# Fitting a minibinder to PemK

An arginine in a loop near the end of the target chain stands out at this site, flanked by acidic side chains of the starting binder. The target is the growth inhibitor PemK from Skermanella aerolata, and the binder is a helical miniprotein of 78 residues.

Target sequence: MPFPTPRPGLVIDYSYLWLAKHRQGQVEGTQDQPCVIMLATEGAANGTVITVAPITHSPPQDDAAVEIPAATKQRHGLDAERSWVVISEVIRFVWAGPHLRPISRENAGRFDYGMLPPALFTRIRNLLVENARQRRIGLVVRQE

Starting binder: DEDKEELKKALAILSDRAQKMVQAGSPEGKDAQQAVLEAQLVLESKTIKKAAKKIEKVVKKVGVKDKKIEKAIKRALQ

This is the structural model for those sequences.
């Protein structure tokens, strides 16, 4: 089954390496993490470079995240727990890479939860732009 | 839009240069990477002129001399 075409706003399941674990030099068993594609750009060295923002169930301190409405989560097949798109860190990788995961065992040929609503995506992107302007984004490049 | 696509190509080159600066241990490399990220996001969310201004600043940070990039910025600012 072919991978989906990566587009800004697409929600994918990604094998996340926690920043703290990465700093310790450990390769831990991955936790699949929903992420929003924020950018999909042609790289100079071939391939599409993807920038994602993670989705978490941990309510953030201050305004470091944007909550995803429950109705949106239900329509896209995300779980029922409250979730936020984190706007203080991103991961960059070359599409599709070894860390892209199918969204479930039952749908092993499907690798995305669909597109976020445009208004929600625009809000996330605007906040991410402001954090980038202020140099407040933790950016990790996955070379694998 | 032709201007937007040319700026995307410019940003791909600038992004690669910024990453190479980080890999080389340049203290300016991480700032350059965030400036590229900002410009990429602005290009997708704001006017072409706003993006071109951000890209011009990235060019100065990474020190790339590329006539195609300069031309693309100039056209976008008109």
């Amino acid at each position: 089954m072919p991978f989906p075409t990566p587009r800004p706003g697409l929600v994918i399941d990604y094998s996340y390496l926690w920043l703290a674990k990465h700093r310790q030099g450990q390769v831990e068993g991955t936790q699949d993490q929903p992420c929003v594609i924020m950018l999909a750009t042609e790289g100079a060295a071939n391939g599409t470079v993807i920038t994602v923002a993670p989705i978490t169930h941990s309510p953030p301190q201050d305004d470091a995240a944007v909550e995803i409405p429950a109705a949106t989560k239900q329509r896209h097949g995300l779980d029922a727990e409250r979730s936020w798109v984190v706007i203080s860190e991103v991961i960059r990788f070359v599409w599709a890479g070894p860390h892209l995961r199918p969204i479930s065992r039952e749908n092993a040929g499907r690798f995305d939860y669909g597109m976020l609503p445009p208004a929600l995506f625009t809000r996330i992107r605007n906040l991410l732009v402001e954090n980038a302007r202020q140099r407040r984004i933790g950016l990790v490049v996955r070379q694998e | 839009d032709e201007d937007k696509e040319e700026l995307k190509k410019a940003l791909a080159i600038l992004s690669d240069r910024a990453q190479k600066m980080v890999q080389a241990g340049s203290p300016e490399g991480k700032d350059a990477q965030q400036a590229v990220l900002e410009a990429q996001l602005v290009l997708e969310s704001k006017t072409i002129k706003k993006a071109a201004k951000k890209i011009e600043k990235v060019v100065k940070k990474v020190g790339v001399k590329d006539k195609k990039i300069e031309k693309a910025i100039k056209r976008a600012l008109q």

That arginine is R135, and it begins in salt bridges with binder D31 and E38. Both lie on helix 2, which also lays L37 and L41 against nonpolar target residues. All structures and binding effects here are computed predictions, and none is an experimental result. Each round makes its replacements in the incumbent, the best binder so far.

## 1. What does Q19→D do?

Predicted binding is improved, and the replacement is kept. On helix 1, glutamine rests against target V141, whereas aspartate forms a salt bridge with target R92. Pairing opposite charges appears to be worth more than laying a polar amide against valine.

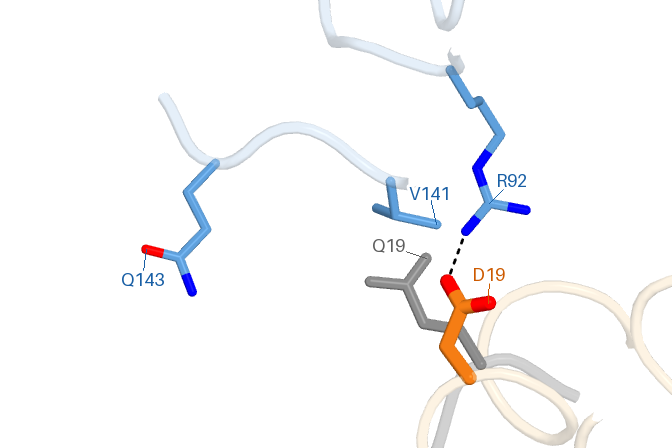
Q19→D, with the old side chain in gray, the new one in orange, and target R92, V141 and Q143 in blue. These views use one predicted model apiece and draw its polar contacts as dashes; the text counts only contacts that most of the models share.

## 2. How does V62→T fare?

Predicted binding is essentially unchanged, so the incumbent stays. Neither valine nor the similarly sized threonine makes lasting contact with the target from this helix 3 position.

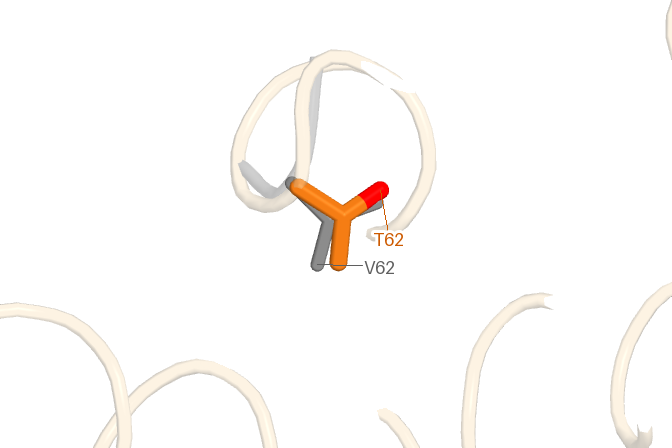
V62→T, with no target residue near enough to draw.

## 3. What follows from Q34→Y?

The result is improved predicted binding, and Y34 joins the incumbent. Glutamine on helix 2 lies against target R135 and I137 and hydrogen-bonds to the I137 backbone. Tyrosine still touches both, extends to target G138 and L139, and bonds to the L139 backbone instead, as binder K30 now also does. The broad ring and its hydroxyl plausibly fit this stretch better than glutamine.

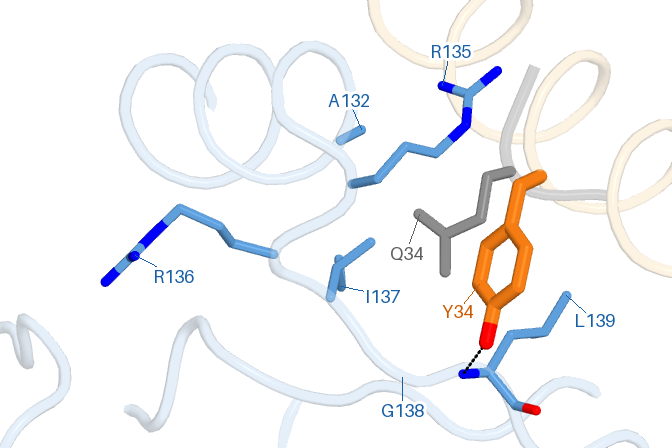
Q34→Y beside target A132, R135, R136, I137, G138 and L139.

## 4. What is the effect of E38→Y?

It leaves predicted binding about the same and is not kept. Tyrosine preserves this helix 2 position's contact with target A132 and R133 but gives up the salt bridge to R135. Either the ring compensates or that bridge contributes little.

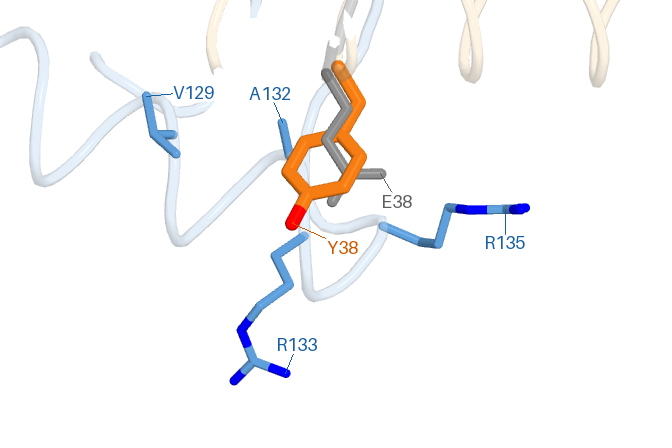
E38→Y with target V129, A132, R133 and R135.

## 5. What happens with Q33→E + L37→F?

Predicted binding is reduced, and the incumbent stands. On helix 2, E33 settles against target L139 and V141, which glutamine only grazes. L37 touches target I137, while phenylalanine also reaches L39, T51, V90 and L139.

However, binder Y34 loses target G138, and binder E38 loses its bridge to R135. The larger ring may disturb its neighbours, though the two replacements cannot be judged separately.

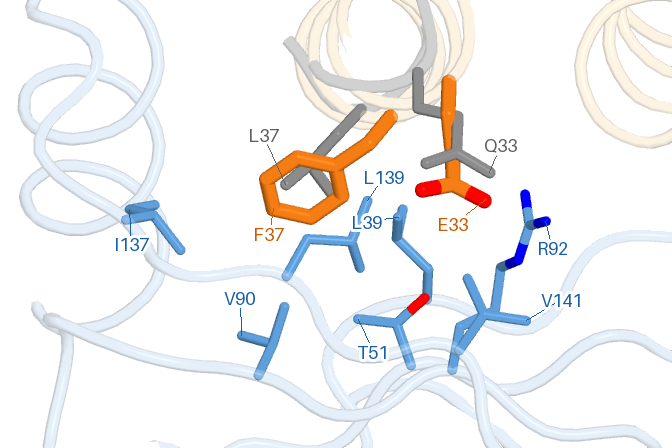
Q33→E + L37→F among target L39, T51, V90, R92, I137, L139 and V141.

## 6. Where does S45→V lead?

Predicted binding hardly moves, so serine stays. Valine on helix 2 keeps the contact with target R125 and adds V129, but the backbone hydrogen bond from binder E44 to R125 disappears. Binder K46 and K54 also come near the like-charged target R133. These costs may cancel the added nonpolar contact.

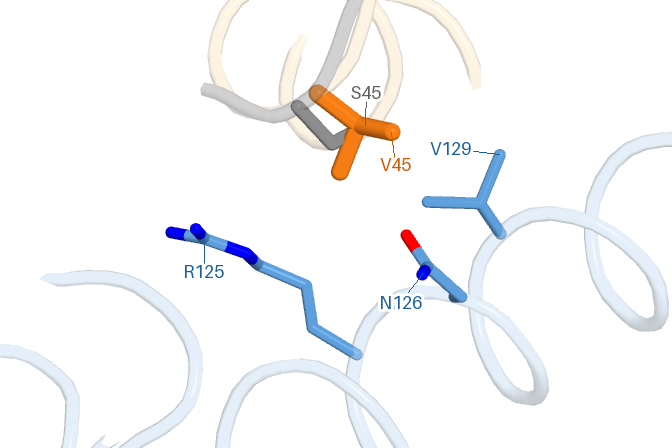
S45→V next to target R125, N126 and V129.

## 7. What comes of L41→V?

Predicted binding is greatly reduced, and leucine is retained. Both side chains reach from helix 2 to target L39, L128 and V129, and binder A12 even gains contact with target A44, so the contacts alone do not explain the drop. Valine is shorter and less suited to a helix, and may fill this hydrophobic patch less snugly.

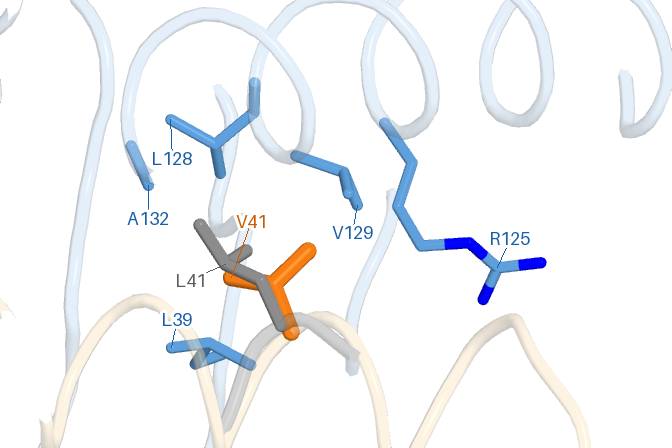
L41→V facing target L39, R125, L128, V129 and A132.

## 8. How does A35→W + Q40→I fare?

The pair sharply reduces predicted binding and is dropped. Both positions lie on helix 2. Tryptophan, like alanine, only brushes target R135, and isoleucine, like glutamine, touches target L39.

Elsewhere, binder E44 gains contact with L39, but binder Y34 loses its hydrogen bond to target L139 and binder E38 its bridge to R135. The new nonpolar side chains may unsettle these polar contacts, though neither can be singled out.

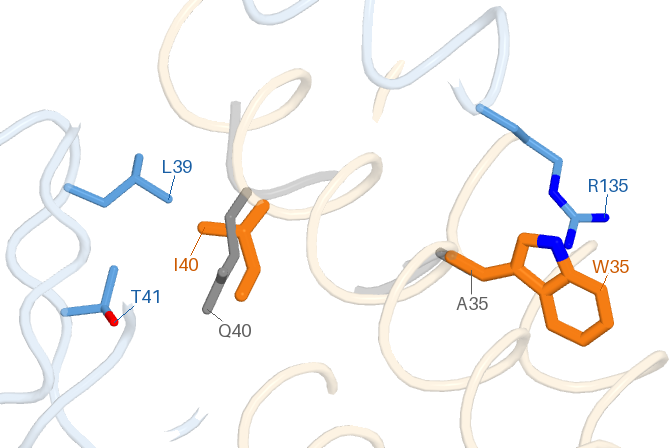
A35→W + Q40→I with target L39, T41 and R135.

## 9. What does L41→F do?

Predicted binding is reduced, so L41 remains. Phenylalanine keeps target L39, L128 and V129 and additionally reaches M38. With both a smaller and a larger hydrophobic residue faring worse, the patch seems to favor leucine's particular shape.

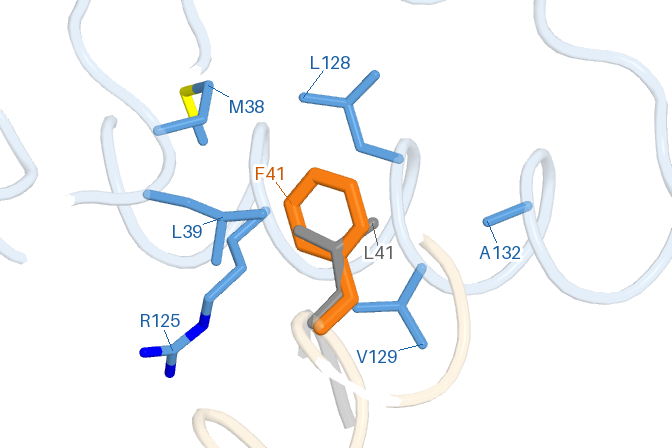
L41→F facing target M38, L39, R125, L128, V129 and A132.

## 10. What follows from D1→S + K46→E?

Together they improve predicted binding, and both are carried forward. Position 1 has no lasting target contact in either form. In the loop after helix 2, lysine only skims target N126 and V129, whereas glutamate forms a salt bridge with target R133, although binder K54 also ends up near that arginine. The charge reversal is the likelier cause, but it is not tested alone.

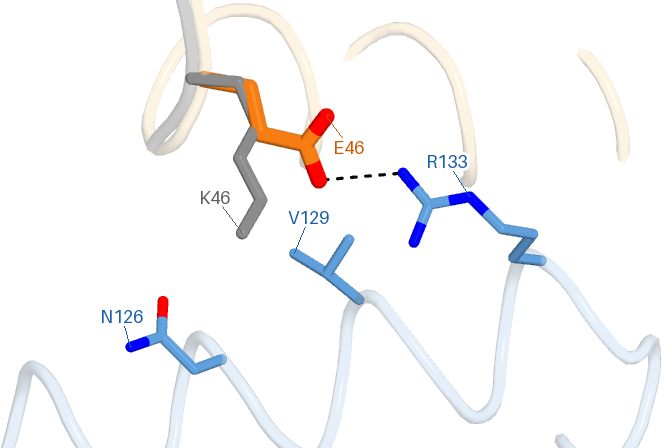
K46→E near target N126, V129 and R133.

## 11. What happens with A35→I + E44→R?

A large reduction in predicted binding rules out this helix 2 pair. Isoleucine, like alanine, scarcely meets target R135. At binder position 44, a backbone hydrogen bond to target R125 gives way to an arginine lying against it, positive charge beside positive charge.

Binder Y34 loses target G138 and L139 and bonds to the I137 backbone instead, while binder D31 gains a bridge to R135 and binder Q33 touches L139. Repulsion may shift the helix, though I35 could also contribute.

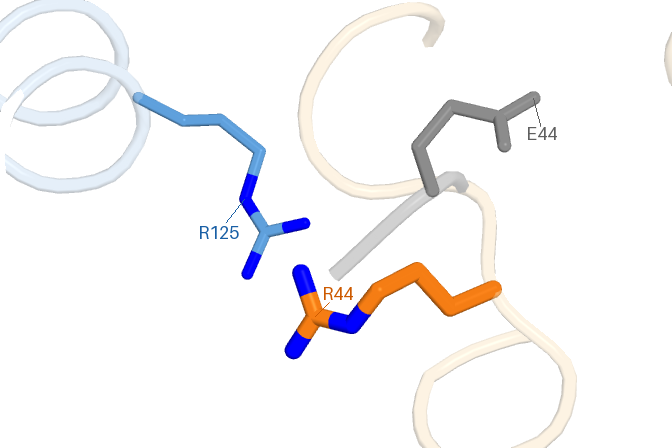
E44→R beside target R125, with the old binder laid onto the new pose.

## 12. What is the effect of D19→K + E44→Q?

Predicted binding is strongly reduced, and neither is kept. Lysine loses aspartate's bridge to target R92 and finds no stable partner. Q44 trades the backbone hydrogen bond to target R125 for contact with P8 and R125 and a bond to the M38 backbone.

Binder S15 and Y34 lose their hydrogen bonds to target R92 and L139, while binder Q40 and D31 gain links to R92 and R135. Removing the acid beside R92 probably accounts for part of the loss.

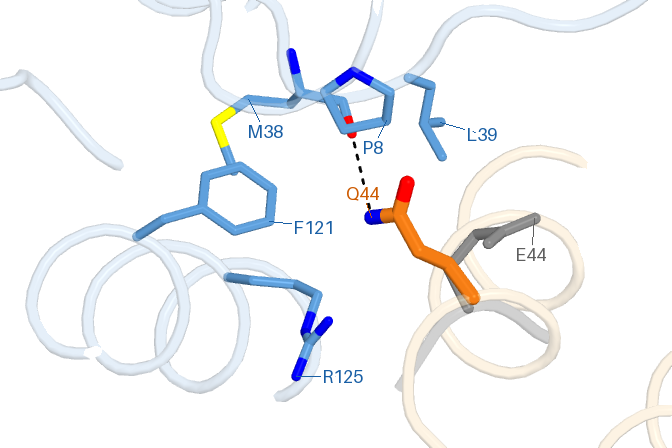
E44→Q among target P8, M38, L39, F121 and R125.

## 13. Where does D16→W lead?

Predicted binding is effectively unchanged, and aspartate stays. Either residue on helix 1 rests against target A44, which binder A12 now touches too. The large ring finds no further partner, which may be why it adds nothing evident.

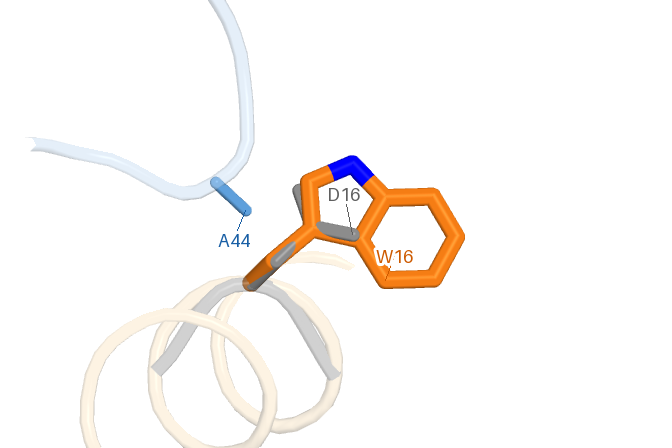
D16→W beside target A44.

## 14. What comes of Y34→K + E38→Y?

Predicted binding stays about level, and the incumbent is retained. Lysine gives up tyrosine's contacts with target R135, I137, G138 and L139 for a hydrogen bond to the I137 backbone. Y38 keeps target A132 and R133 but loses the R135 bridge.

Binder D31 now pairs with R135, binder K61 approaches that arginine, and binder K54 leaves R133. The contacts do not readily explain why losing Y34 costs so little, but in this combination it is replaceable.

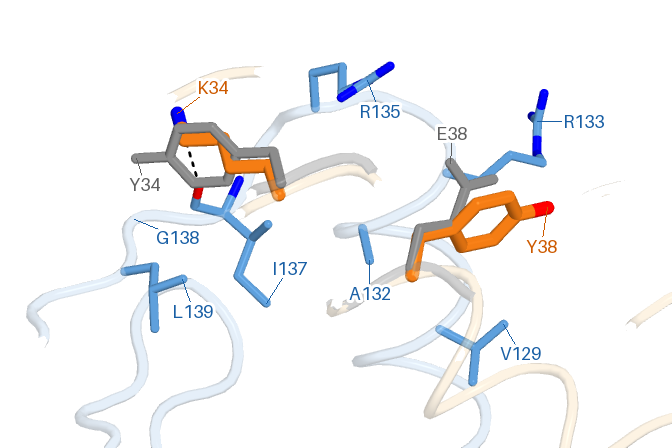
Y34→K + E38→Y with target V129, A132, R133, R135, I137, G138 and L139.

## 15. How does S15→N + Q33→K fare?

Predicted binding is greatly reduced, so both are discarded. Asparagine on helix 1 keeps serine's hydrogen bond to target R92, and K33 lies against target L139, which glutamine only grazes. Binder Q40 gains a bond to R92, but binder D19 loses its salt bridge there and binder K30 its bond to the L139 backbone. The harm may come through these neighbours, from either replacement or both.

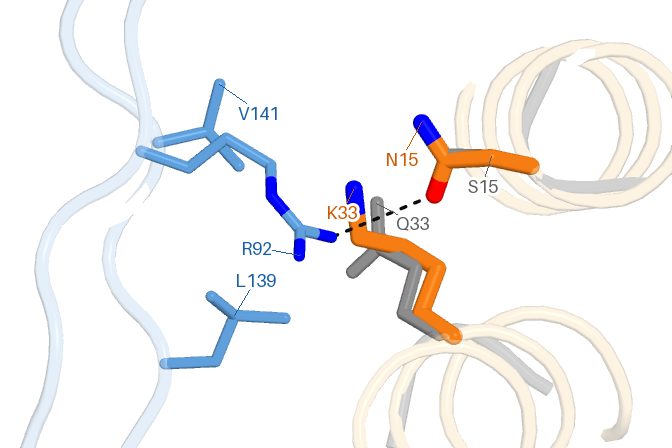
S15→N + Q33→K near target R92, L139 and V141.

## 16. What happens with D19→Q + E46→I?

This pair reduces predicted binding by a wide margin and is set aside. Glutamine returns to target V141 and isoleucine has no lasting partner, so the bridges to target R92 and R133 both vanish.

Binder Y34 slips from target G138 and moves its hydrogen bond from L139 to I137, and binder D16 leaves target A44. Gains by binder D31 at target R135 and binder L37 at target A132 do not compensate. The lost charge pairs are the likeliest explanation.

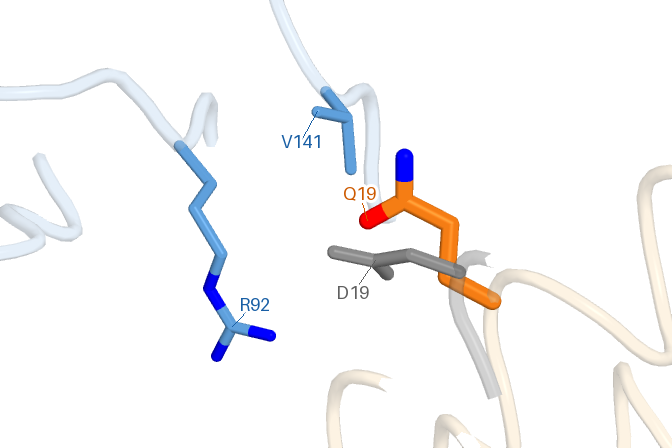
D19→Q with target R92 and V141.

## 17. What does A35→E do?

Predicted binding is practically unchanged, so alanine stays. Glutamate turns a glancing contact with target R135 into a salt bridge, and binder D31 forms one too, but binder E38 loses its own. Binder K54 also moves away from target R133. R135 seems to exchange acidic partners with little net benefit.

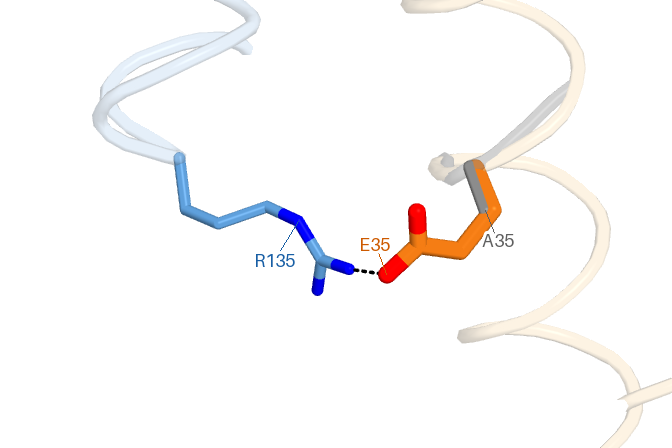
A35→E beside target R135.

## 18. What follows from D19→L?

Predicted binding is reduced, and D19 is retained. Leucine cannot form the bridge to target R92 and only brushes target V141. Binder S15 loses its hydrogen bond to R92 as binder Q40 gains one. As a lone replacement, this supports the inference that negative charge is what suits position 19.

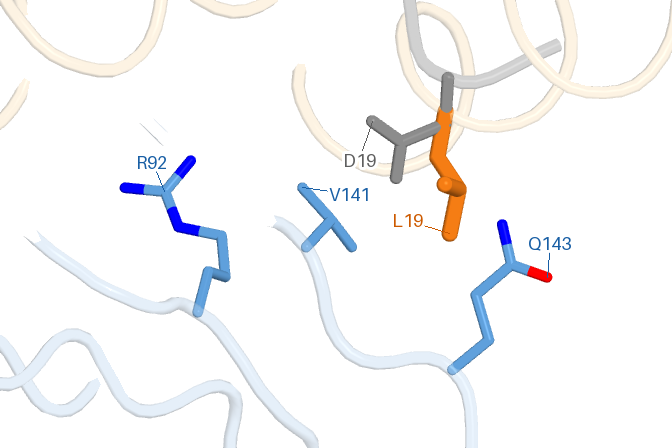
D19→L with target R92, V141 and Q143.

## Which design comes out ahead?

The best design carries D1→S + Q19→D + Q34→Y + K46→E. Its predicted binding is greatly improved over the start, and its interface is modelled with confidence.

Final binder: SEDKEELKKALAILSDRADKMVQAGSPEGKDAQYAVLEAQLVLESETIKKAAKKIEKVVKKVGVKDKKIEKAIKRALQ

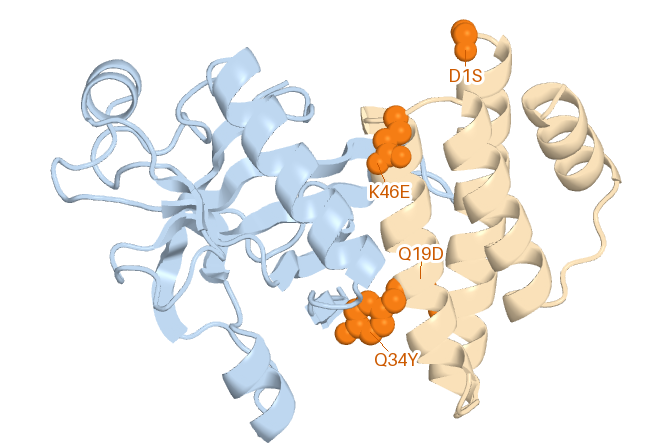
The final complex, with the target in pale blue, the binder in pale orange, and side chains that differ from the start as orange spheres.

## What does PemK want from a binder?

The predictions favor a closely fitted hydrophobic centre with acids placed around it. Binder position 41 does best as leucine against target L39, L128 and V129, with binder L37 nearby on target I137. Aspartate at 19 pairs with target R92, alongside a hydrogen bond from binder S15. Glutamate at 46 appears to suit target R133, though that evidence comes from paired replacements. Tyrosine at 34 outperforms glutamine along target I137 to L139, while lysine is tolerated there together with Y38.

The predictions argue against valine or phenylalanine at 41 and against removing the acid at 19. Combinations that add nonpolar bulk at 35 or 37, or set an arginine against target R125, also fare poorly. Extra contacts alone bring no reliable gain in predicted binding, particularly when neighbouring salt bridges and backbone hydrogen bonds are lost in exchange.